Biochemist: The target is a Fido domain-containing protein from Campylobacterales: MRYLSLQEVQIMHDDMLDEIGGLKGANPKQIALLDSALTQIQNDDYYPNFIDKLTHLMFACVKFHPSLECNKRTALLIGDAFIMLNHKATPKDFYQRLEDVIVSVASDELSKDELAQILSAMLKGI

The starting design is a 71-residue minibinder: YDEEIERYLRIIENAKSDDEIRDAIHEAHKVLREIGEDRSDDARRRGLAYLRRLVRAARRALRRRAAARRQ

The two are predicted to dock like this:
Amino acid sequence: MRYLSLQEVQIMHDDMLDEIGGLKGANPKQIALLDSALTQIQNDDYYPNFIDKLTHLMFACVKFHPSLECNKRTALLIGDAFIMLNHKATPKDFYQRLEDVIVSVASDELSKDELAQILSAMLKGI
Amino acid sequence: YDEEIERYLRIIENAKSDDEIRDAIHEAHKVLREIGEDRSDDARRRGLAYLRRLVRAARRALRRRAAARRQ
Repeated sequence: MRYLSLQEVQIMHDDMLDEIGGLKGANPKQIALLDSALTQIQNDDYYPNFIDKLTHLMFACVKFHPSLECNKRTALLIGDAFIMLNHKATPKDFYQRLEDVIVSVASDELSKDELAQILSAMLKGI
Repeated sequence: YDEEIERYLRIIENAKSDDEIRDAIHEAHKVLREIGEDRSDDARRRGLAYLRRLVRAARRALRRRAAARRQ
């Protein structure tokens, strides 16, 4: 299992902030929570398989500040990067389908377990 | 690999249908997965940098298409 580093995630987050005109480094609490999630998913006792790890990482990214557009964009990028680093095929419609799903997670319309089911179904064909 | 990724990014930027965008994204992911097989730090850094560009380009293109459909 290959994991993203905090530095790599910070670059991704800052890049998404730049896209919406935000100030780089302005969100230290968000980065600290992402650091915690990056550490937690390395514990196989709680996150034993790839979907468990992917789901937690993306969910944590969205739920810290669900009203922030940057976090929704960062969650998509982090999820795609984690898929790529573990040599999995990103589904053809990943961006289109996940954009709406991420919005639903942010608005509490979709649970963490429902997110896991969606990700599992999308990646099962790999 | 760099020329292939740049080509797919240009296709995404100029695409006029959702299918062209999705196909170009799919091809770009195949190239990025091949880059990821090189376990060097340089390949990892370049692959992640291209992925960031891909996500930004894809989101812009899909939003452009959604806006065009509303008109």

Where do they meet?

Structural biologist: Binder helices 2 and 3 and their connecting loop cover a largely helical surface. The target offers a hydrophobic patch of M12, L77, A81, M84, L85 and Y95, alongside acidic E8, D15, E19 and D80 and basic R2, R73 and K92. Every structure and outcome discussed here is computed, not measured.

Biochemist: In helix 2, binder R22 rests against target D93 and hydrogen-bonds to Q96. Is R22Q predicted to bind better, worse or the same as the start?

Structural biologist: About the same. Glutamine keeps both contacts and also touches target K92, suggesting that the positive charge is dispensable. The start remains the running best.

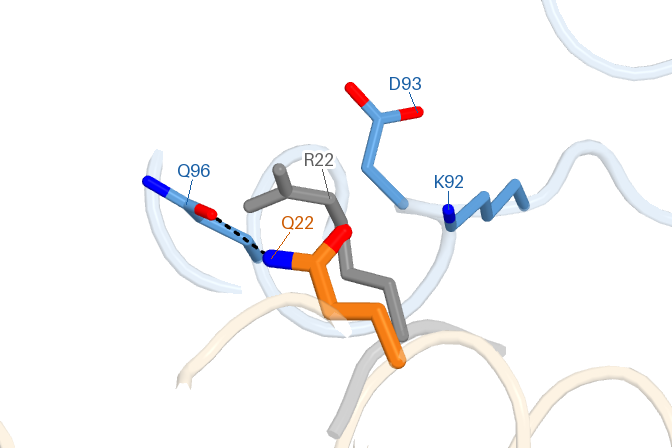
Binder R22Q is shown near target K92, D93 and Q96, with the old side chain gray, the new one orange and target residues blue. Each close-up shows one of several predicted models, with close polar atoms joined by dashes; the discussion ignores those that don't recur across predictions.

Biochemist: A turn along, binder H26 lies against target K92. Is H26F likely to harm binding?

Structural biologist: Yes, it is predicted to be far worse. The variant has no reliable placement on the target, so contacts cannot explain the loss. Perhaps the site needs histidine's smaller, polar ring. H26 stays.

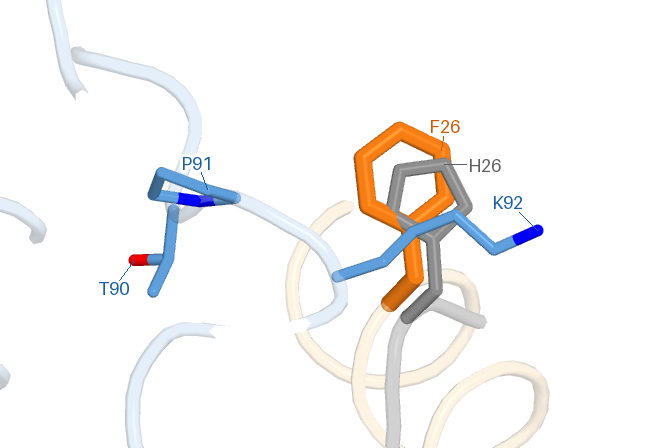
Binder H26F is shown with target T90, P91 and K92.

Biochemist: Binder D23, also in helix 2, forms a salt bridge with target K92. Is D23F predicted to be the better binder?

Structural biologist: No, comparable, so D23 stays. Phenylalanine finds no lasting partner, which suggests that the bridge contributes little, as is common where water competes for the charges.

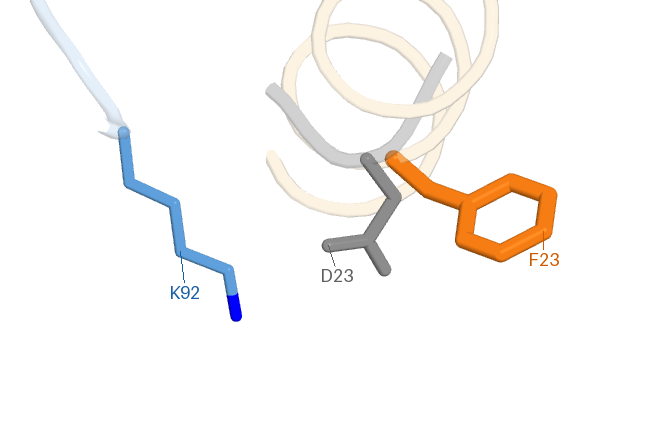
Binder D23F is shown beside target K92.

Biochemist: H26F+G36L changes both the histidine against target K92 and binder G36, whose backbone hydrogen-bonds to target R2. Is predicted binding better, worse or the same?

Structural biologist: Far worse, and the pair is dropped. Again no dependable bound arrangement emerges. H26F alone is enough for such a loss, so this says little about the leucine.

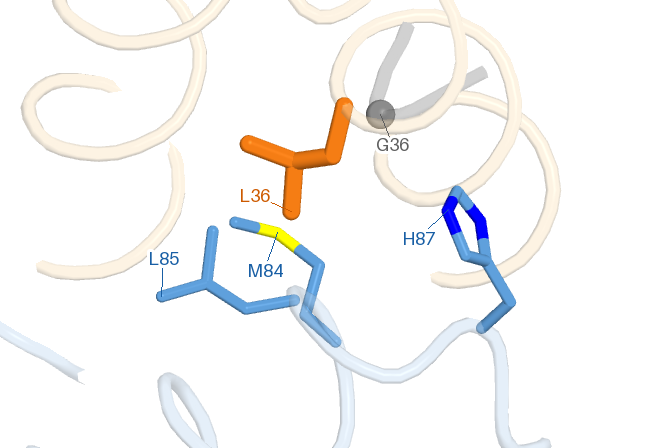
Binder G36L is shown near target M84, L85 and H87, with the double variant laid onto the earlier design's pose.

Biochemist: Is G36L alone, at that helix 2 contact with target R2, likely to be harmful?

Structural biologist: No, it is predicted to be beneficial. The backbone hydrogen bond survives, and leucine reaches target M84 and L85. Glycine has no side chain to cover these hydrophobic residues, so burying them probably explains the gain. G36L becomes the running best.

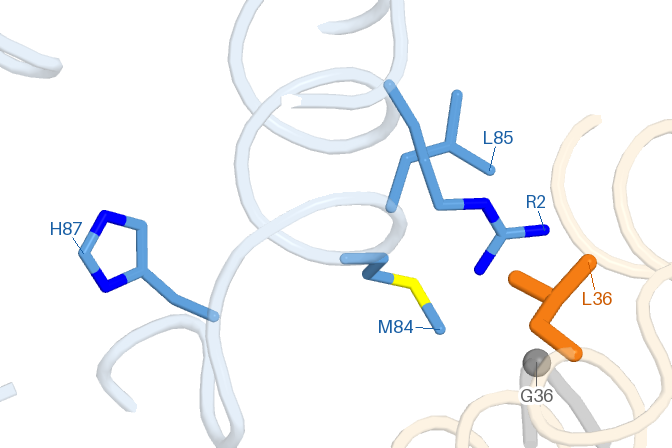
Binder G36L is shown with target R2, M84, L85 and H87.

Biochemist: In helix 3, binder R44 salt-bridges target E8, hydrogen-bonds to the Y3 backbone and touches L85, while close to positive R2. Is R44Q predicted to bind better?

Structural biologist: No, comparably. Glutamine trades those contacts for a hydrogen bond to target R2, while binder L36 loses its own bond to R2. Relief from charge repulsion may offset the losses. R44 stays.

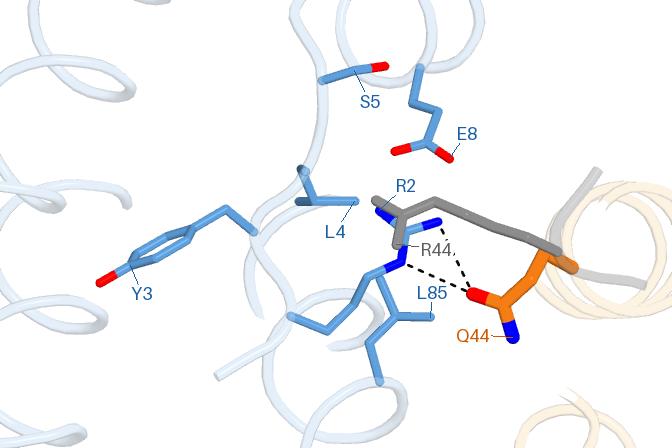
Binder R44Q is shown with target R2, Y3, E8 and L85.

Biochemist: Farther along helix 3, binder R63 sits near target R73. Does R63Y come out better, worse or the same as the running best?

Structural biologist: Better, in the prediction. Tyrosine makes no persistent target contact, so the likely benefit is removing one positive charge from beside another. Binder R56 also gains a salt bridge to target D18, but that appears in neutral variants too. R63Y is carried forward with G36L.

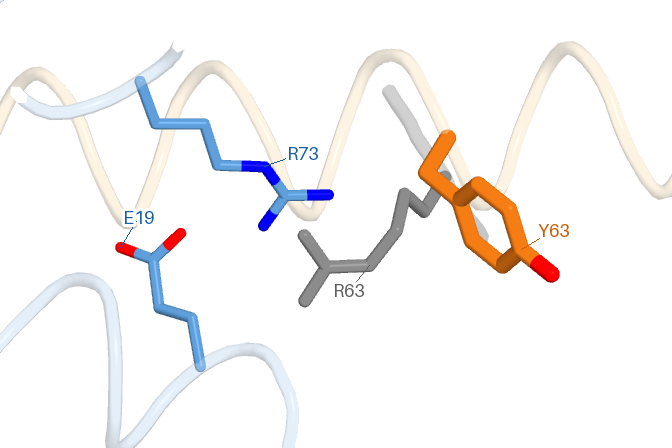
Binder R63Y is shown with target E19 and R73.

Biochemist: Binder loop residue R39 presses against target R2, a like charge, and hydrogen-bonds to H87. Binder G47, in helix 3, has no regular partner. Is R39D+G47A likely to be harmful?

Structural biologist: No, the prediction is favorable. Aspartate forms a salt bridge with target R2, and alanine just grazes M84. Removing repulsion could help, as could alanine's stronger preference for helices, but neither mutation appears alone to settle the credit. Both join the running best.

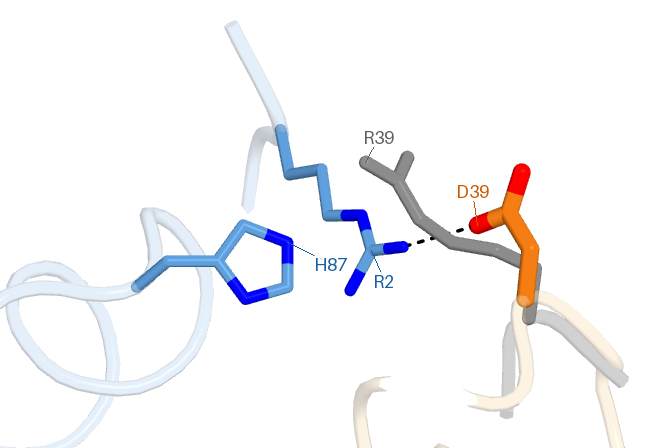
Binder R39D is shown with target R2 and H87.

Biochemist: Binder L51, in helix 3, nestles among target L77, D80, A81 and M84. Is L51K predicted to be the better binder here?

Structural biologist: No, worse. Lysine keeps those neighbors and salt-bridges D80, but binder H29 loses its hydrogen bond and packing with that aspartate. The new pair probably cannot repay both that loss and the cost of putting a charge in mostly hydrophobic surroundings. L51 stays.

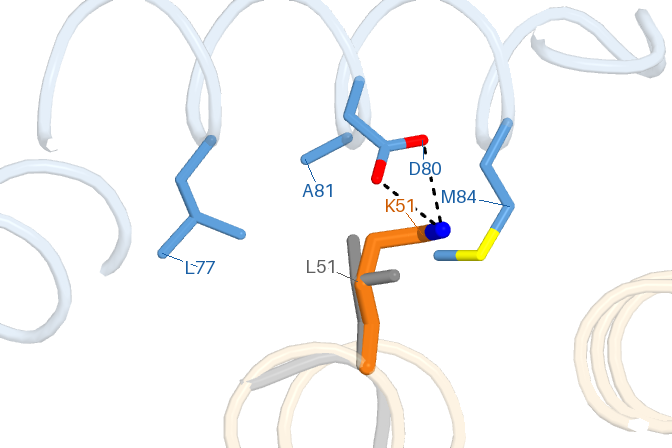
Binder L51K is shown among target L77, D80, A81 and M84.

Biochemist: In helix 2, binder H26 touches target K92, and binder R33 lies along target H87 and A89. Is H26E+R33Y expected to bind better, worse or the same?

Structural biologist: Worse, so neither is kept. Glutamate touches target K92 without forming a salt bridge, while tyrosine only brushes M84 and K88. Losing the histidine ring or the arginine's packing could be responsible, but the two cannot be separated here.

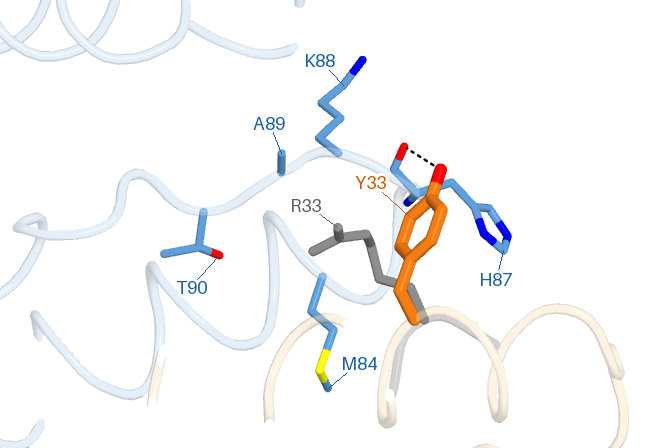
Binder R33Y is shown with target M84, H87, K88 and A89.

Biochemist: Binder L36 covers target M84 and L85 and bonds to R2 through its backbone. Binder R52, in helix 3, contacts target I11 and M12 and salt-bridges D15. Is L36R+R52K likely to harm binding?

Structural biologist: Yes, the predicted loss is large. Arginine gives up M84 and the backbone bond, and brings positive charge beside target R2. Lysine keeps the D15 bridge but loses I11 and M12. Both shed hydrophobic contact, so either may contribute. The running best is unchanged.

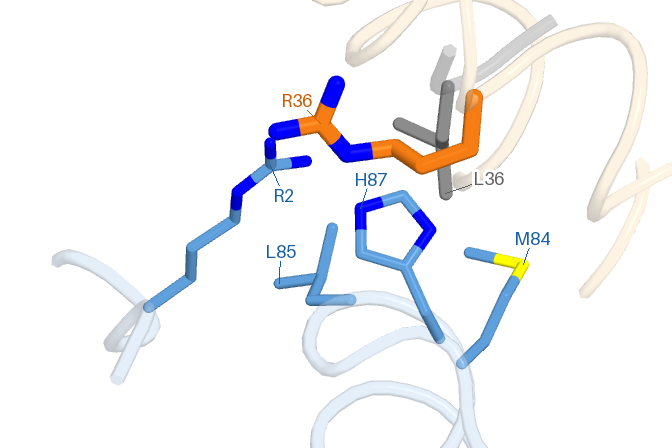
Binder L36R is shown with target R2, M84, L85 and H87.

Biochemist: Binder R59, in helix 3, pairs with target E19 while leaning on positive R73. Is R59F predicted to bind better?

Structural biologist: No, about equally. Phenylalanine settles against target M16, R73 and Y95. Added packing and reduced repulsion plausibly balance the lost salt bridge. R59 stays.

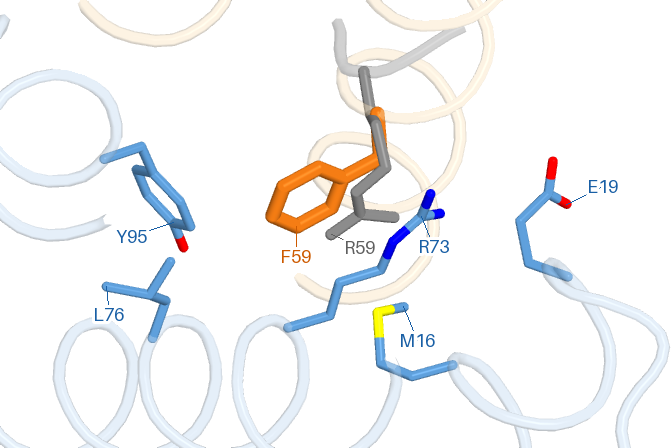
Binder R59F is shown with target M16, E19, R73 and Y95.

Biochemist: In the same helix, binder L48 touches target E8 and L85. Is L48F better, worse or the same?

Structural biologist: Predicted to be about the same. The ring also reaches target L4, M12 and A81, while the bridge from binder R56 to target E19 disappears. There seems to be room for a larger hydrophobic group, without a net reward. L48 stays.

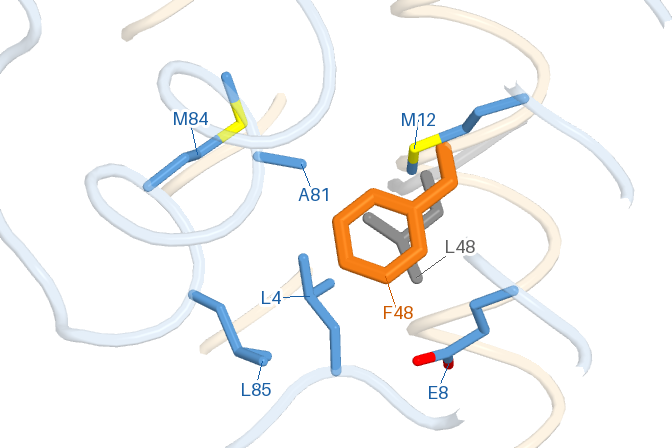
Binder L48F is shown with target L4, E8, M12, A81 and L85.

Biochemist: Binder R22 now touches target K92 and hydrogen-bonds to Q96, while binder D39 pairs with target R2. Is R22W+D39W likely to be harmful?

Structural biologist: No, it is predicted to be neutral, and is not carried forward. W22 lies against target K92, Y95 and Q96, and W39 against R2. Broad rings may compensate for the lost polar bonds. Avoiding positive charge at 39 might matter more than the salt bridge, though the two mutations could mask each other.

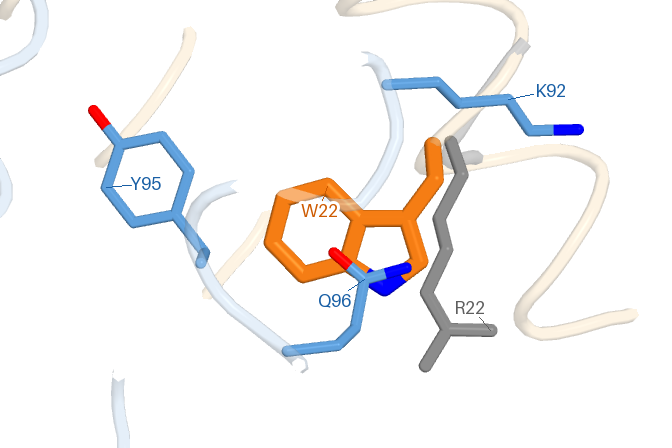
Binder R22W is shown with target K92, Y95 and Q96.

Biochemist: Binder R44 still engages target E8, L85 and the Y3 backbone. Is R44H predicted to be the better binder?

Structural biologist: No, comparable. Histidine hydrogen-bonds to target E8 and touches R2 and L85. As with glutamine, keeping a polar link to this region appears sufficient. R44 is retained.

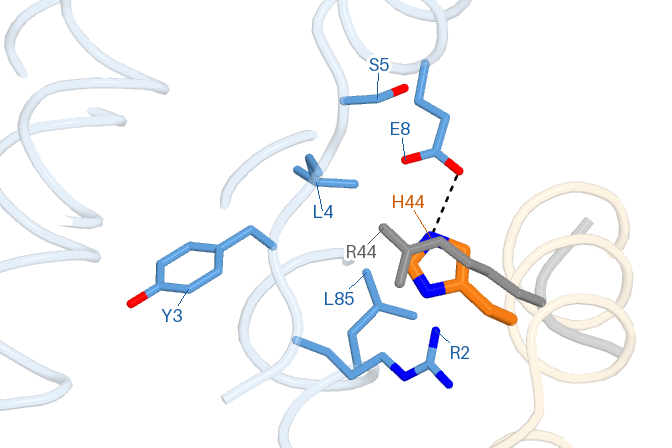
Binder R44H is shown with target R2, Y3, E8 and L85.

Biochemist: Binder V55, in helix 3, sits against target L77 and Y95. Is V55F expected to bind better, worse or the same?

Structural biologist: Worse. The ring adds target M16, R73 and L76 as neighbors, but helix 2 contacts shift, and binder H29 loses its packing against target D80. The extra bulk may alter how the binder sits, so touching more need not mean fitting better. V55 stays.

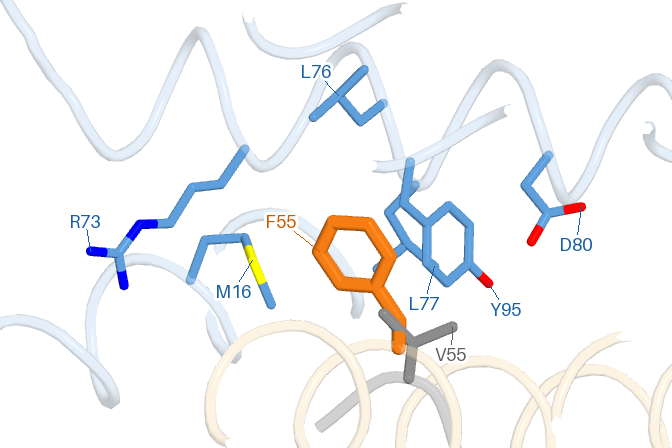
Binder V55F is shown with target M16, R73, L76, L77, D80 and Y95.

Biochemist: Given binder R44's links to target Y3, E8 and L85, is R44F likely to be harmful?

Structural biologist: Yes, it is predicted to be worse, so R44 stays. Phenylalanine touches target R2 and L85 but makes no polar bond, and R2 switches its salt bridge from binder D39 to binder D41. Arginine, glutamine and histidine all hydrogen-bond to the target from here, which is probably what phenylalanine lacks.

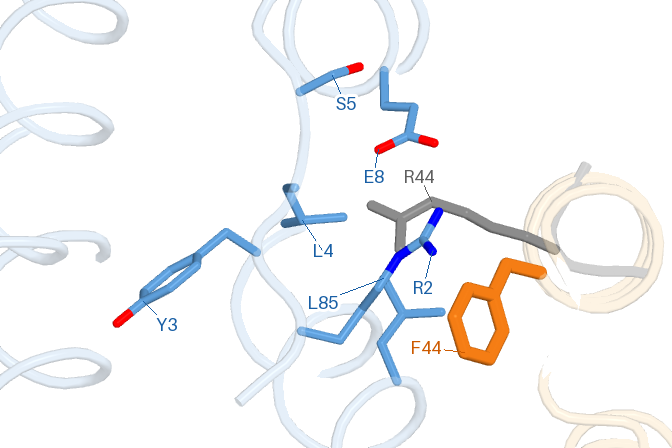
Binder R44F is shown with target R2, Y3, E8 and L85.

Biochemist: Which design ranks best overall?

Structural biologist: The one carrying G36L+R39D+G47A+R63Y, with a confidently modelled interface and far better predicted binding than the start: YDEEIERYLRIIENAKSDDEIRDAIHEAHKVLREILEDDSDDARRRALAYLRRLVRAARRALYRRAAARRQ

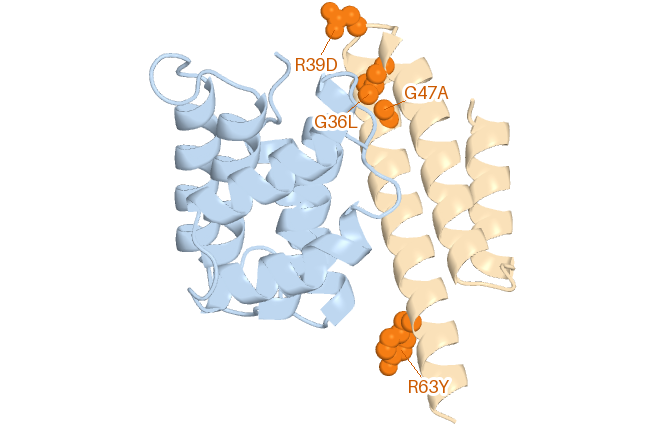
The final complex is shown with the target pale blue, the binder pale orange and side chains that differ from the start as orange spheres.

Biochemist: So what does this target want from a binder?

Structural biologist: The predictions favor a hydrophobic center of well-fitted side chains: binder L36 over target M84 and L85, binder L51 against target L77 and A81, and compact binder V55 against target L77 and Y95. Position 48 accepts leucine or phenylalanine. Binder L32 also covers target M84, and binder H29 hydrogen-bonds to target D80, though neither is varied.

Around that center, they favor matching the local charge. Binder R52 and R56 face target D15 and E19, while the better designs drop arginine at 39 and 63, near target R2 and R73. The best has aspartate at 39, together with alanine at 47, and tyrosine at 63. Position 44 suits a side chain that can hydrogen-bond, and 26 is best left as histidine. Positions 22, 23 and 59 appear more forgiving.

The predictions argue against phenylalanine at binder positions 26, 44 or 55, lysine at 51, and the combinations H26E+R33Y and L36R+R52K.